Engineer: The target is a helix-turn-helix domain-containing protein: MKLELIQAKRMYADNKSIDEIASALNKSKGTVYRWIKDNKEEFEEARKLKEITSDDMGEILDEAHKKMLLKIVENPEMLGNPKVADALVKIANVLEKMDKRREQEKKEKQHAEEEERGVLIVDDIKEEEKAT

The starting antibody Fv, numbered sequentially along each chain, is: VH: QVQLVQSGAEVKKPGASVKVSCKASGYTFTEYYIHWVRQAPGQGLEWMGYIDPGNGKTKYAQNFQDRVTMTRDTSISTAYMELSRLRSDDTAVYYCARFDPYGSDVPALDYWGQGTTVTVSS VL: DIVMSQSPSSLSASVGDRVTITCKSSQSDDDDDEDDIMVAWYQQKPGKSPKLLIYWTDELLSGVPDRFSGSGSGTDFTLTISSLQPEDFATYYCQQEYNSITFGQGTKLEIK

Structure prediction before any mutation:
């Protein structure tokens, strides 16, 4: 698989525009459109997969963790098995890391929104000047 | 249903400015570019430029670069095209049309406004 | 900039005829074989807005009758209507997007 095609698919999955992809790879828009047209399923799958990993993986892992805990409540002897205990700790650690990442992303989004709002009037004026 | 509804016809004198609006409905306004295309009487289609409603960035055709301004108001899903220093040869029907810049839908001008007639005469 | 030249500028035909409209792009500089041009085709009736028929050179927009087809590569592109219907008499425009958007000058298709 060509490196440029891999990079194009990555940018597509990040919701970059065709203009941005073409410019970054120094290719025509027609070339990028043809790559997408010829590899449509791969490009759309990559975009959907990127979206899933932001929230759905956390829900899947949390549901699996809850089901394990319910089985352990019904059969506490399962905690005598080191593999069960190790799996619980590993899943809990992954969920904790995902929660910290979500909180960090929430803080960054809130900060960006505050900056955008505080500069809105000035950006409207500068936007018109830049557009000419 | 996707719809682009433009403001009404305008009559202007040479040297004036005109501002045409284009109200979008039936889709997420910030996900598609709005292009502006004009058509003089009996003539073909002439591309004027576009705006990305998500961030307000624009690209203008070279021959309009110094006279056109494209803006938007996302709170009412409306794009605007203002053409200044009007001349008699700016008499035309002005269209807005949407464009998918991300390749996930139709990457062409798939829905058009009804057109706004601008007449420039003394 | 790329110039799109349509031919013919006008065409008379009868219901049921097969018609072909061509569009040729000027070549500015094609040292890179990976540079591609893709075109779209629009139909416009008098007093109406243009309607998209075909994008990416040969992709038929959903809802457009399958008597319309597009083809081409490099610099030469065609729109074909396999069996004209009364509602197909209109002006047709090709459009390219290479560095900027450029329309052909139009082809008027009239009833014979």
């Amino acid at each position: 698989m060509k490196l440029e095609l891999i990079q194009a698919k990555r940018m597509y999955a990040d919701n970059k525009s065709i203009d941005e992809i073409a410019s970054a790879l120094n290719k025509s828009k027609g070339t990028v459109y043809r790559w997408i047209k010829d590899n449509k399923e791969e490009f759309e799958e990559a975009r959907k997969l990127k979206e899933i990993t932001s929230d759905d993986m956390g829900e899947i892992l949390d549901e699996a963790h809850k089901k394990m805990l319910l089985k352990i409540v019904e059969n506490p002897e399962m905690l005598g098995n080191p593999k069960v205990a190790d799996a619980l700790v590993k899943i809990a650690n992954v969920l904790e890391k995902m929660d910290k990442r979500r909180e960090q992303e929430k803080k960054e989004k809130q900060h960006a929104e505050e900056e955008e709002r505080g500069v809105l009037i000035v950006d409207d004026i500068k936007e018109e000047e830049k557009a000419t | 249903q996707v719809q682009l509804v433009q403001s009404g016809a305008e009559v202007k004198k040479p040297g004036a400015s005109v501002k045409v609006s284009c109200k979008a409905s039936g889709y997420t306004f910030t996900e598609y570019y709005i292009h502006w295309v004009r058509q003089a009487p009996g003539q073909g289609l002439e591309w004027m430029g576009y705006i990305d409603p998500g961030n307000g960035k624009t690209k203008y055709a070279q021959n309009f670069q110094d006279r056109v301004t494209m803006t938007r108001d996302t709170s009412i899903s409306t794009a605007y095209m203002e053409l200044s220093r009007l001349r008699s040869d700016d008499t035309a029907v002005y269209y807005c049309a949407r464009f998918d810049p991300y390749g996930s839908d139709v990457p062409a001008l798939d829905y058009w406004g009804q057109g706004t007639t601008v007449t420039v005469s003394s | 900039d790329i110039v799109m030249s349509q031919s013919p500028s006008s065409l008379s035909a009868s219901v049921g005829d097969r018609v072909t409209i061509t569009c040729k792009s000027s070549q500015s500089d094609d040292d890179d074989d990976e540079d591609d041009i893709m075109v779209a085709w629009y139909q416009q009736k008098p007093g109406k807005s243009p309607k998209l028929l075909i994008y990416w050179t040969d992709e038929l927009l959903s809802g457009v009758p399958d008597r319309f087809s597009g083809s081409g590569s490099g610099t030469d592109f065609t729109l074909t209507i396999s069996s004209l219907q009364p509602e197909d008499f209109a002006t047709y425009y090709c459009q390219q997007e290479y560095n900027s958007i450029t329309f052909g000058q139009g082809t008027k298709l009239e009833i014979k």

Analyst: All structures and binding effects discussed here are predicted, not measured.

Engineer: The first candidate is heavy-chain Y33V, in CDR-H1, where the tyrosine only grazes target S17 and D19. What happens?

Analyst: Predicted affinity is about the same, so the starting design stays. The pose shifts, and valine makes no lasting contact. The ring probably contributes little in this design.

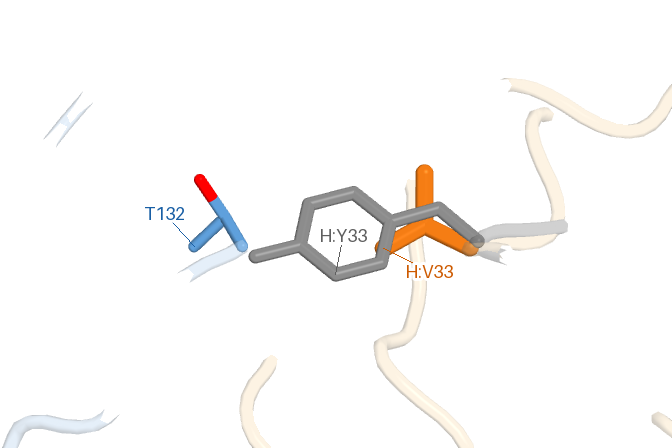
Heavy-chain Y33V near target T132, with the old binder overlaid on the new pose, the old side chain gray, the new one orange and the target blue. In every panel, a dashed line is a polar contact in that particular model; the text goes by what most predictions agree on, which may be fewer bonds.

Engineer: What about heavy-chain G56N? This CDR-H2 glycine has no stable contact with the target.

Analyst: Expected affinity hardly changes, and glycine stays. Asparagine finds no steady partner either, while the pose shifts and light-chain D36 stops resting against target G30.

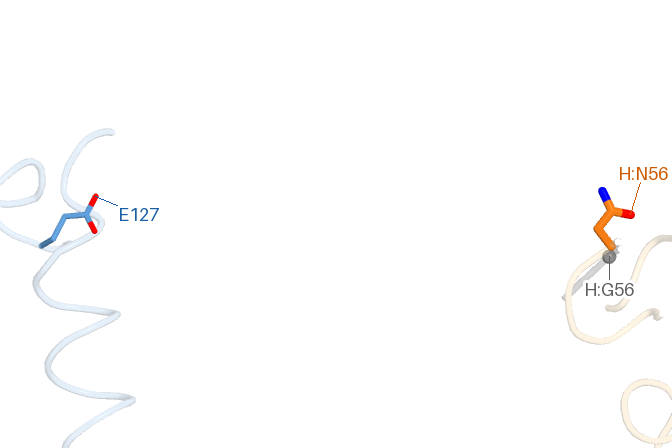
Heavy-chain G56N, shown with target E127.

Engineer: Light-chain E97, in CDR-L3, forms a salt bridge with target K29 and a hydrogen bond with target Y33, and lies near target D19. How does E97D fare?

Analyst: It is expected to enhance affinity and becomes the best design so far. In a shifted pose, aspartate keeps both bonds but is no longer close to the negative target D19. The shorter side chain probably eases that repulsion.

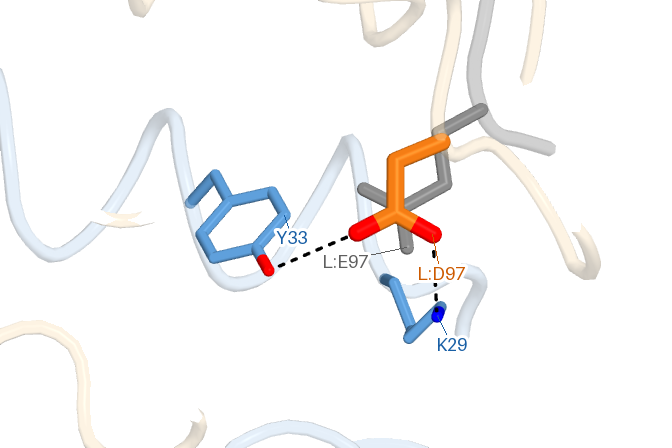
Light-chain E97D, shown with target K29 and Y33.

Engineer: And light-chain D97N, which puts a neutral amide in place of the acid bonded to target K29 and Y33?

Analyst: Predicted affinity is lower, so aspartate remains. Asparagine loses both bonds and merely brushes target K29, and heavy-chain Y50 loses its hydrogen bond to target D19. Since the two side chains are similar in size, the charge seems to be what matters.

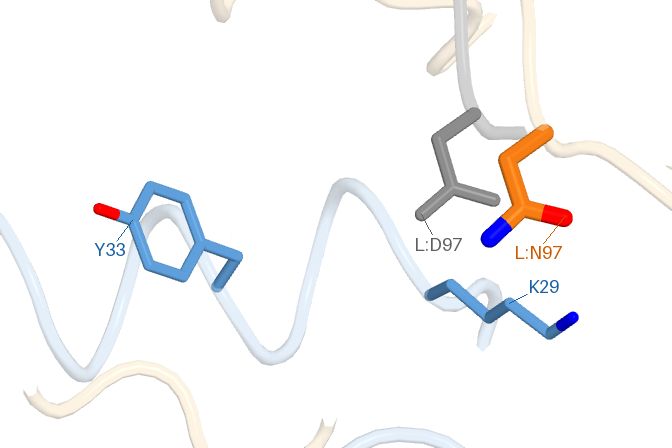
Light-chain D97N, shown with target K29 and Y33.

Engineer: Next is heavy-chain G54K/S104F. G54, in CDR-H2, has no steady partner, while S104, in CDR-H3, hydrogen-bonds to target R47.

Analyst: The pair gives higher predicted affinity, and both substitutions carry forward. Phenylalanine lies against target Y12, N15 and R47, the lysine makes no stable contact, and light-chain E59 gains a salt bridge to target K37. The ring may help by burying more surface, but neither substitution is assessed alone.

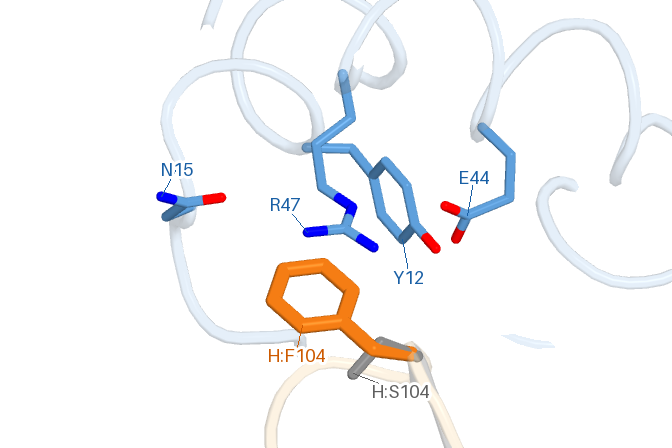
Heavy-chain S104F, shown with target Y12, N15, E44 and R47.

Engineer: Light-chain W56, in CDR-L2, rests against target Y33 and K37. What does W56S do?

Analyst: It is expected to reduce affinity sharply, so tryptophan stays. No reliable pose emerges, leaving the new contacts unknown. Serine is presumably too small to replace a broad ring lying along the target helix.

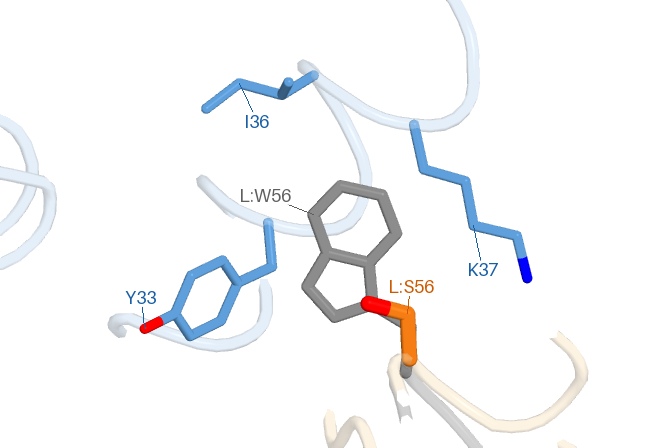
Light-chain W56S, shown with target Y33, I36 and K37.

Engineer: Heavy-chain Y102, in CDR-H3, lies along the target loop at N15, K16 and S17. What if Y102F removes its hydroxyl?

Analyst: Predicted affinity is far lower, and tyrosine is kept. Phenylalanine touches the same residues, so the contacts do not explain the loss.

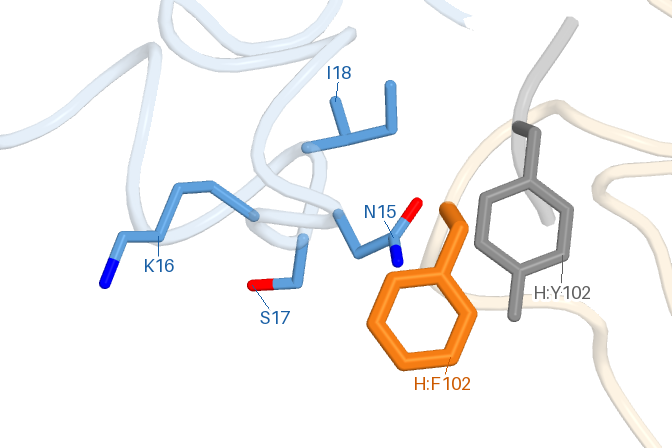
Heavy-chain Y102F, shown with target N15, K16, S17 and I18.

Engineer: In CDR-L2, light-chain E59 leans on target K37 and forms a salt bridge with it. How about E59Y?

Analyst: Expected affinity drops steeply, so glutamate stays. Tyrosine still touches target K37 but cannot pair with its charge, which is the likely cost. Elsewhere, heavy-chain F104 loses contact with target Y12, while heavy-chain Y102 gains a backbone hydrogen bond with target R47.

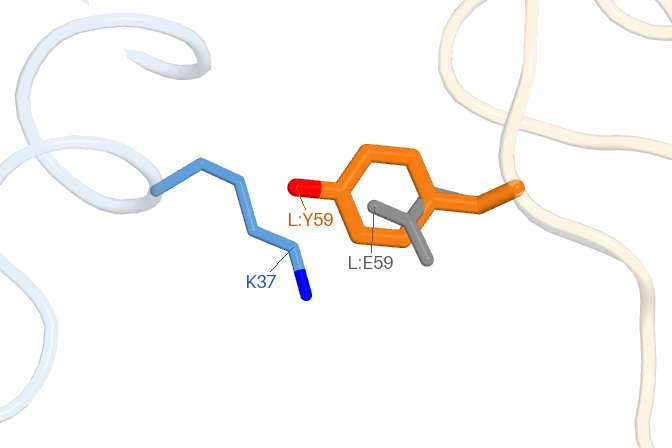
Light-chain E59Y beside target K37, with the old binder overlaid on the new pose.

Engineer: Heavy-chain Y50, in CDR-H2, now only skims target D19. What comes of Y50K?

Analyst: This candidate is expected to reduce affinity and is set aside. Lysine forms a salt bridge with target D19, but also sits near the positive target K29. That repulsion, perhaps with the cost of drawing a charge out of water, may outweigh the new pairing.

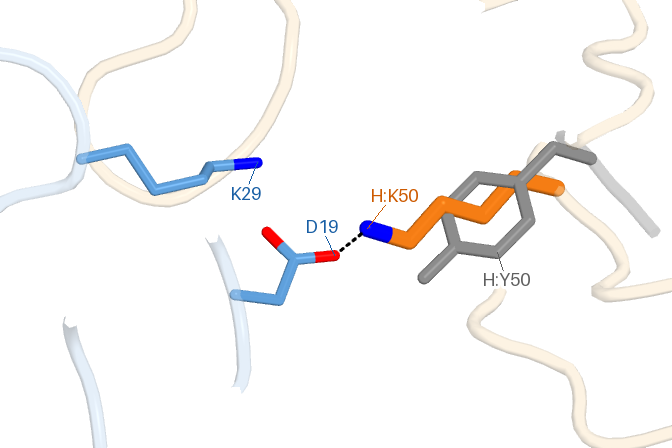
Heavy-chain Y50K, shown with target D19 and K29.

Engineer: Heavy-chain G103, in CDR-H3, makes faint contact with target Y12, I18 and I36. What does G103L give?

Analyst: Much higher predicted affinity, making this the best design so far. Leucine settles against target Y12 and Y33, plausibly filling nonpolar space that glycine leaves open. The pose also shifts: heavy-chain Y33 now touches and hydrogen-bonds to target D19, and heavy-chain P101 meets target S17. In exchange, heavy-chain Y102, F104 and P107 lose their packing against target N15, Y12 and Y33, respectively.

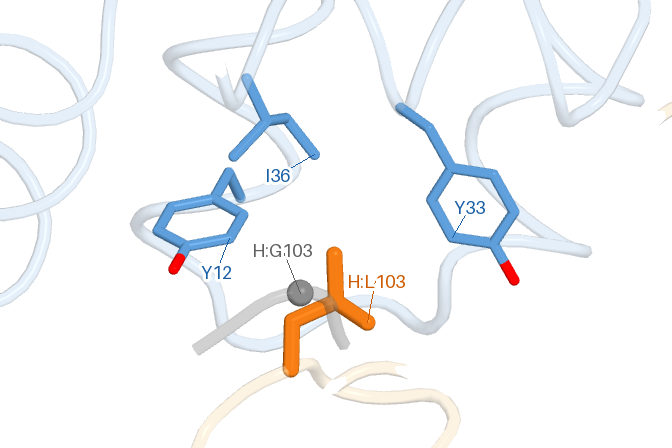
Heavy-chain G103L, shown with target Y12, Y33 and I36.

Engineer: With that leucine against target Y12 and Y33, how does heavy-chain L103W compare?

Analyst: Its predicted affinity is much lower, so leucine stays. The binder cannot be placed with confidence. Taken together, glycine, leucine and tryptophan suggest room for a medium side chain but not for a rigid double ring.

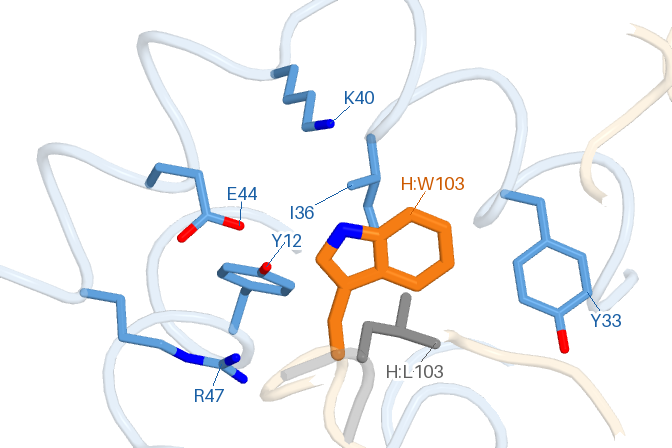
Heavy-chain L103W, shown with target Y12, Y33, I36, K40, E44 and R47.

Engineer: What about heavy-chain E31S, at a CDR-H1 position with no persistent target contact?

Analyst: Affinity is expected to stay about level, and glutamate is retained. The pose moves, but serine does not engage the target steadily either, which may be why the swap matters so little.

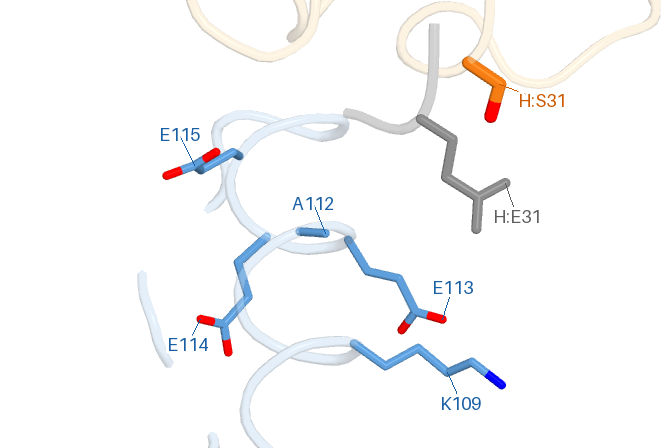
Heavy-chain E31S, shown with target K109, A112, E113, E114 and E115.

Engineer: Heavy-chain Y27, in the same loop, also lacks a stable partner on the target. And Y27L?

Analyst: Predicted affinity is essentially unchanged, so the best design so far stands. The pose shifts and leucine makes no lasting contact, suggesting that this position is peripheral.

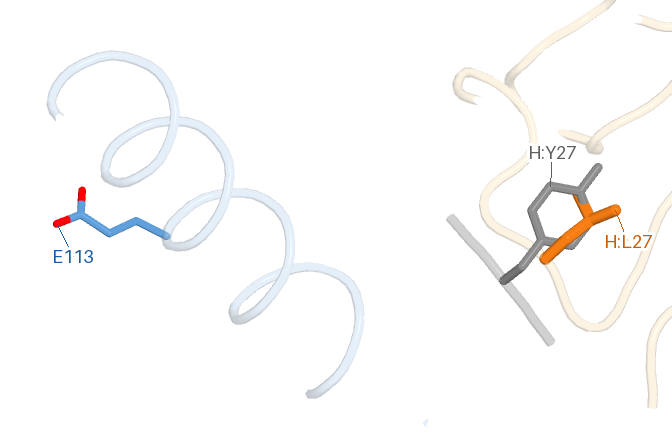
Heavy-chain Y27L, shown with target E113.

Engineer: Consider heavy-chain K54L/light-chain M38Q. The lysine has no steady contact, while the methionine, in CDR-L1, lies against target Y33, R34 and K37.

Analyst: Together they are expected to reduce affinity greatly, and neither is kept. Leucine finds no stable partner, and glutamine trades methionine's packing for a hydrogen bond to target K37. The pose shifts, and light-chain Y98 loses its hydrogen bond to target S28. Lost nonpolar contact along the helix is a plausible cause, though the effects of the two substitutions cannot be separated.

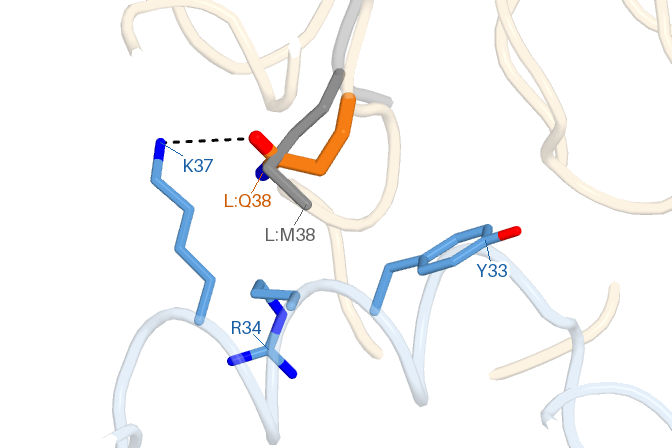
Light-chain M38Q, shown with target Y33, R34 and K37.

Engineer: Which design is best overall?

Analyst: The one with heavy-chain G54K/G103L/S104F and light-chain E97D. Its predicted affinity is far higher than the starting design's, and its interface is modelled with confidence. Its sequence is: VH: QVQLVQSGAEVKKPGASVKVSCKASGYTFTEYYIHWVRQAPGQGLEWMGYIDPKNGKTKYAQNFQDRVTMTRDTSISTAYMELSRLRSDDTAVYYCARFDPYLFDVPALDYWGQGTTVTVSS VL: DIVMSQSPSSLSASVGDRVTITCKSSQSDDDDDEDDIMVAWYQQKPGKSPKLLIYWTDELLSGVPDRFSGSGSGTDFTLTISSLQPEDFATYYCQQDYNSITFGQGTKLEIK

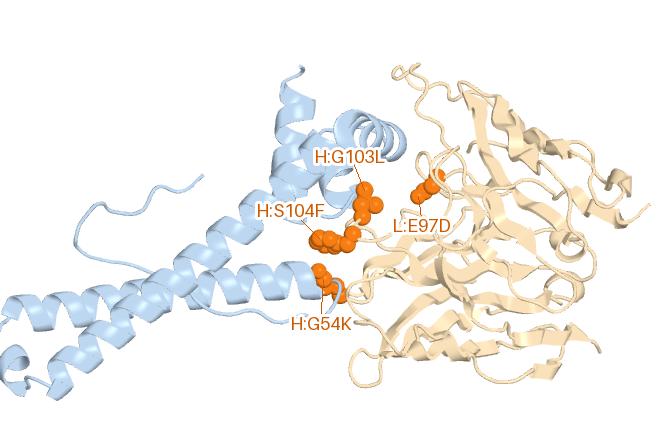
The whole final complex, with the target pale blue, the binder pale orange and side chains that differ from the start as orange spheres.

Engineer: So what does this target want from a binder?

Analyst: The predictions favor close packing from CDR-H3 and a mix of nonpolar and acidic light-chain residues. Heavy-chain 103 suits a medium nonpolar side chain, leucine, against target Y12 and Y33. Heavy-chain 102 favors tyrosine along target K16 and S17, beside the backbone hydrogen bond between heavy-chain P101 and target I18. Heavy-chain F104 fits against target N15 and R47, though its support comes from a paired substitution.

Along the target helix bearing Y33 and K37, they favor bulky light-chain W56 and probably M38. Acids suit the target's lysines: a short one at light-chain 97 for target K29, and glutamate at light-chain 59 beside target K37, although light-chain D58 supplies that salt bridge in the final model.

The predictions argue against shrinking light-chain W56, neutralizing light-chain D97, putting tyrosine at light-chain 59, removing the hydroxyl of heavy-chain Y102 or placing tryptophan at heavy-chain 103. Near target D19 and K29, they favor a charge that reaches its opposite partner while staying clear of the like-charged neighbor.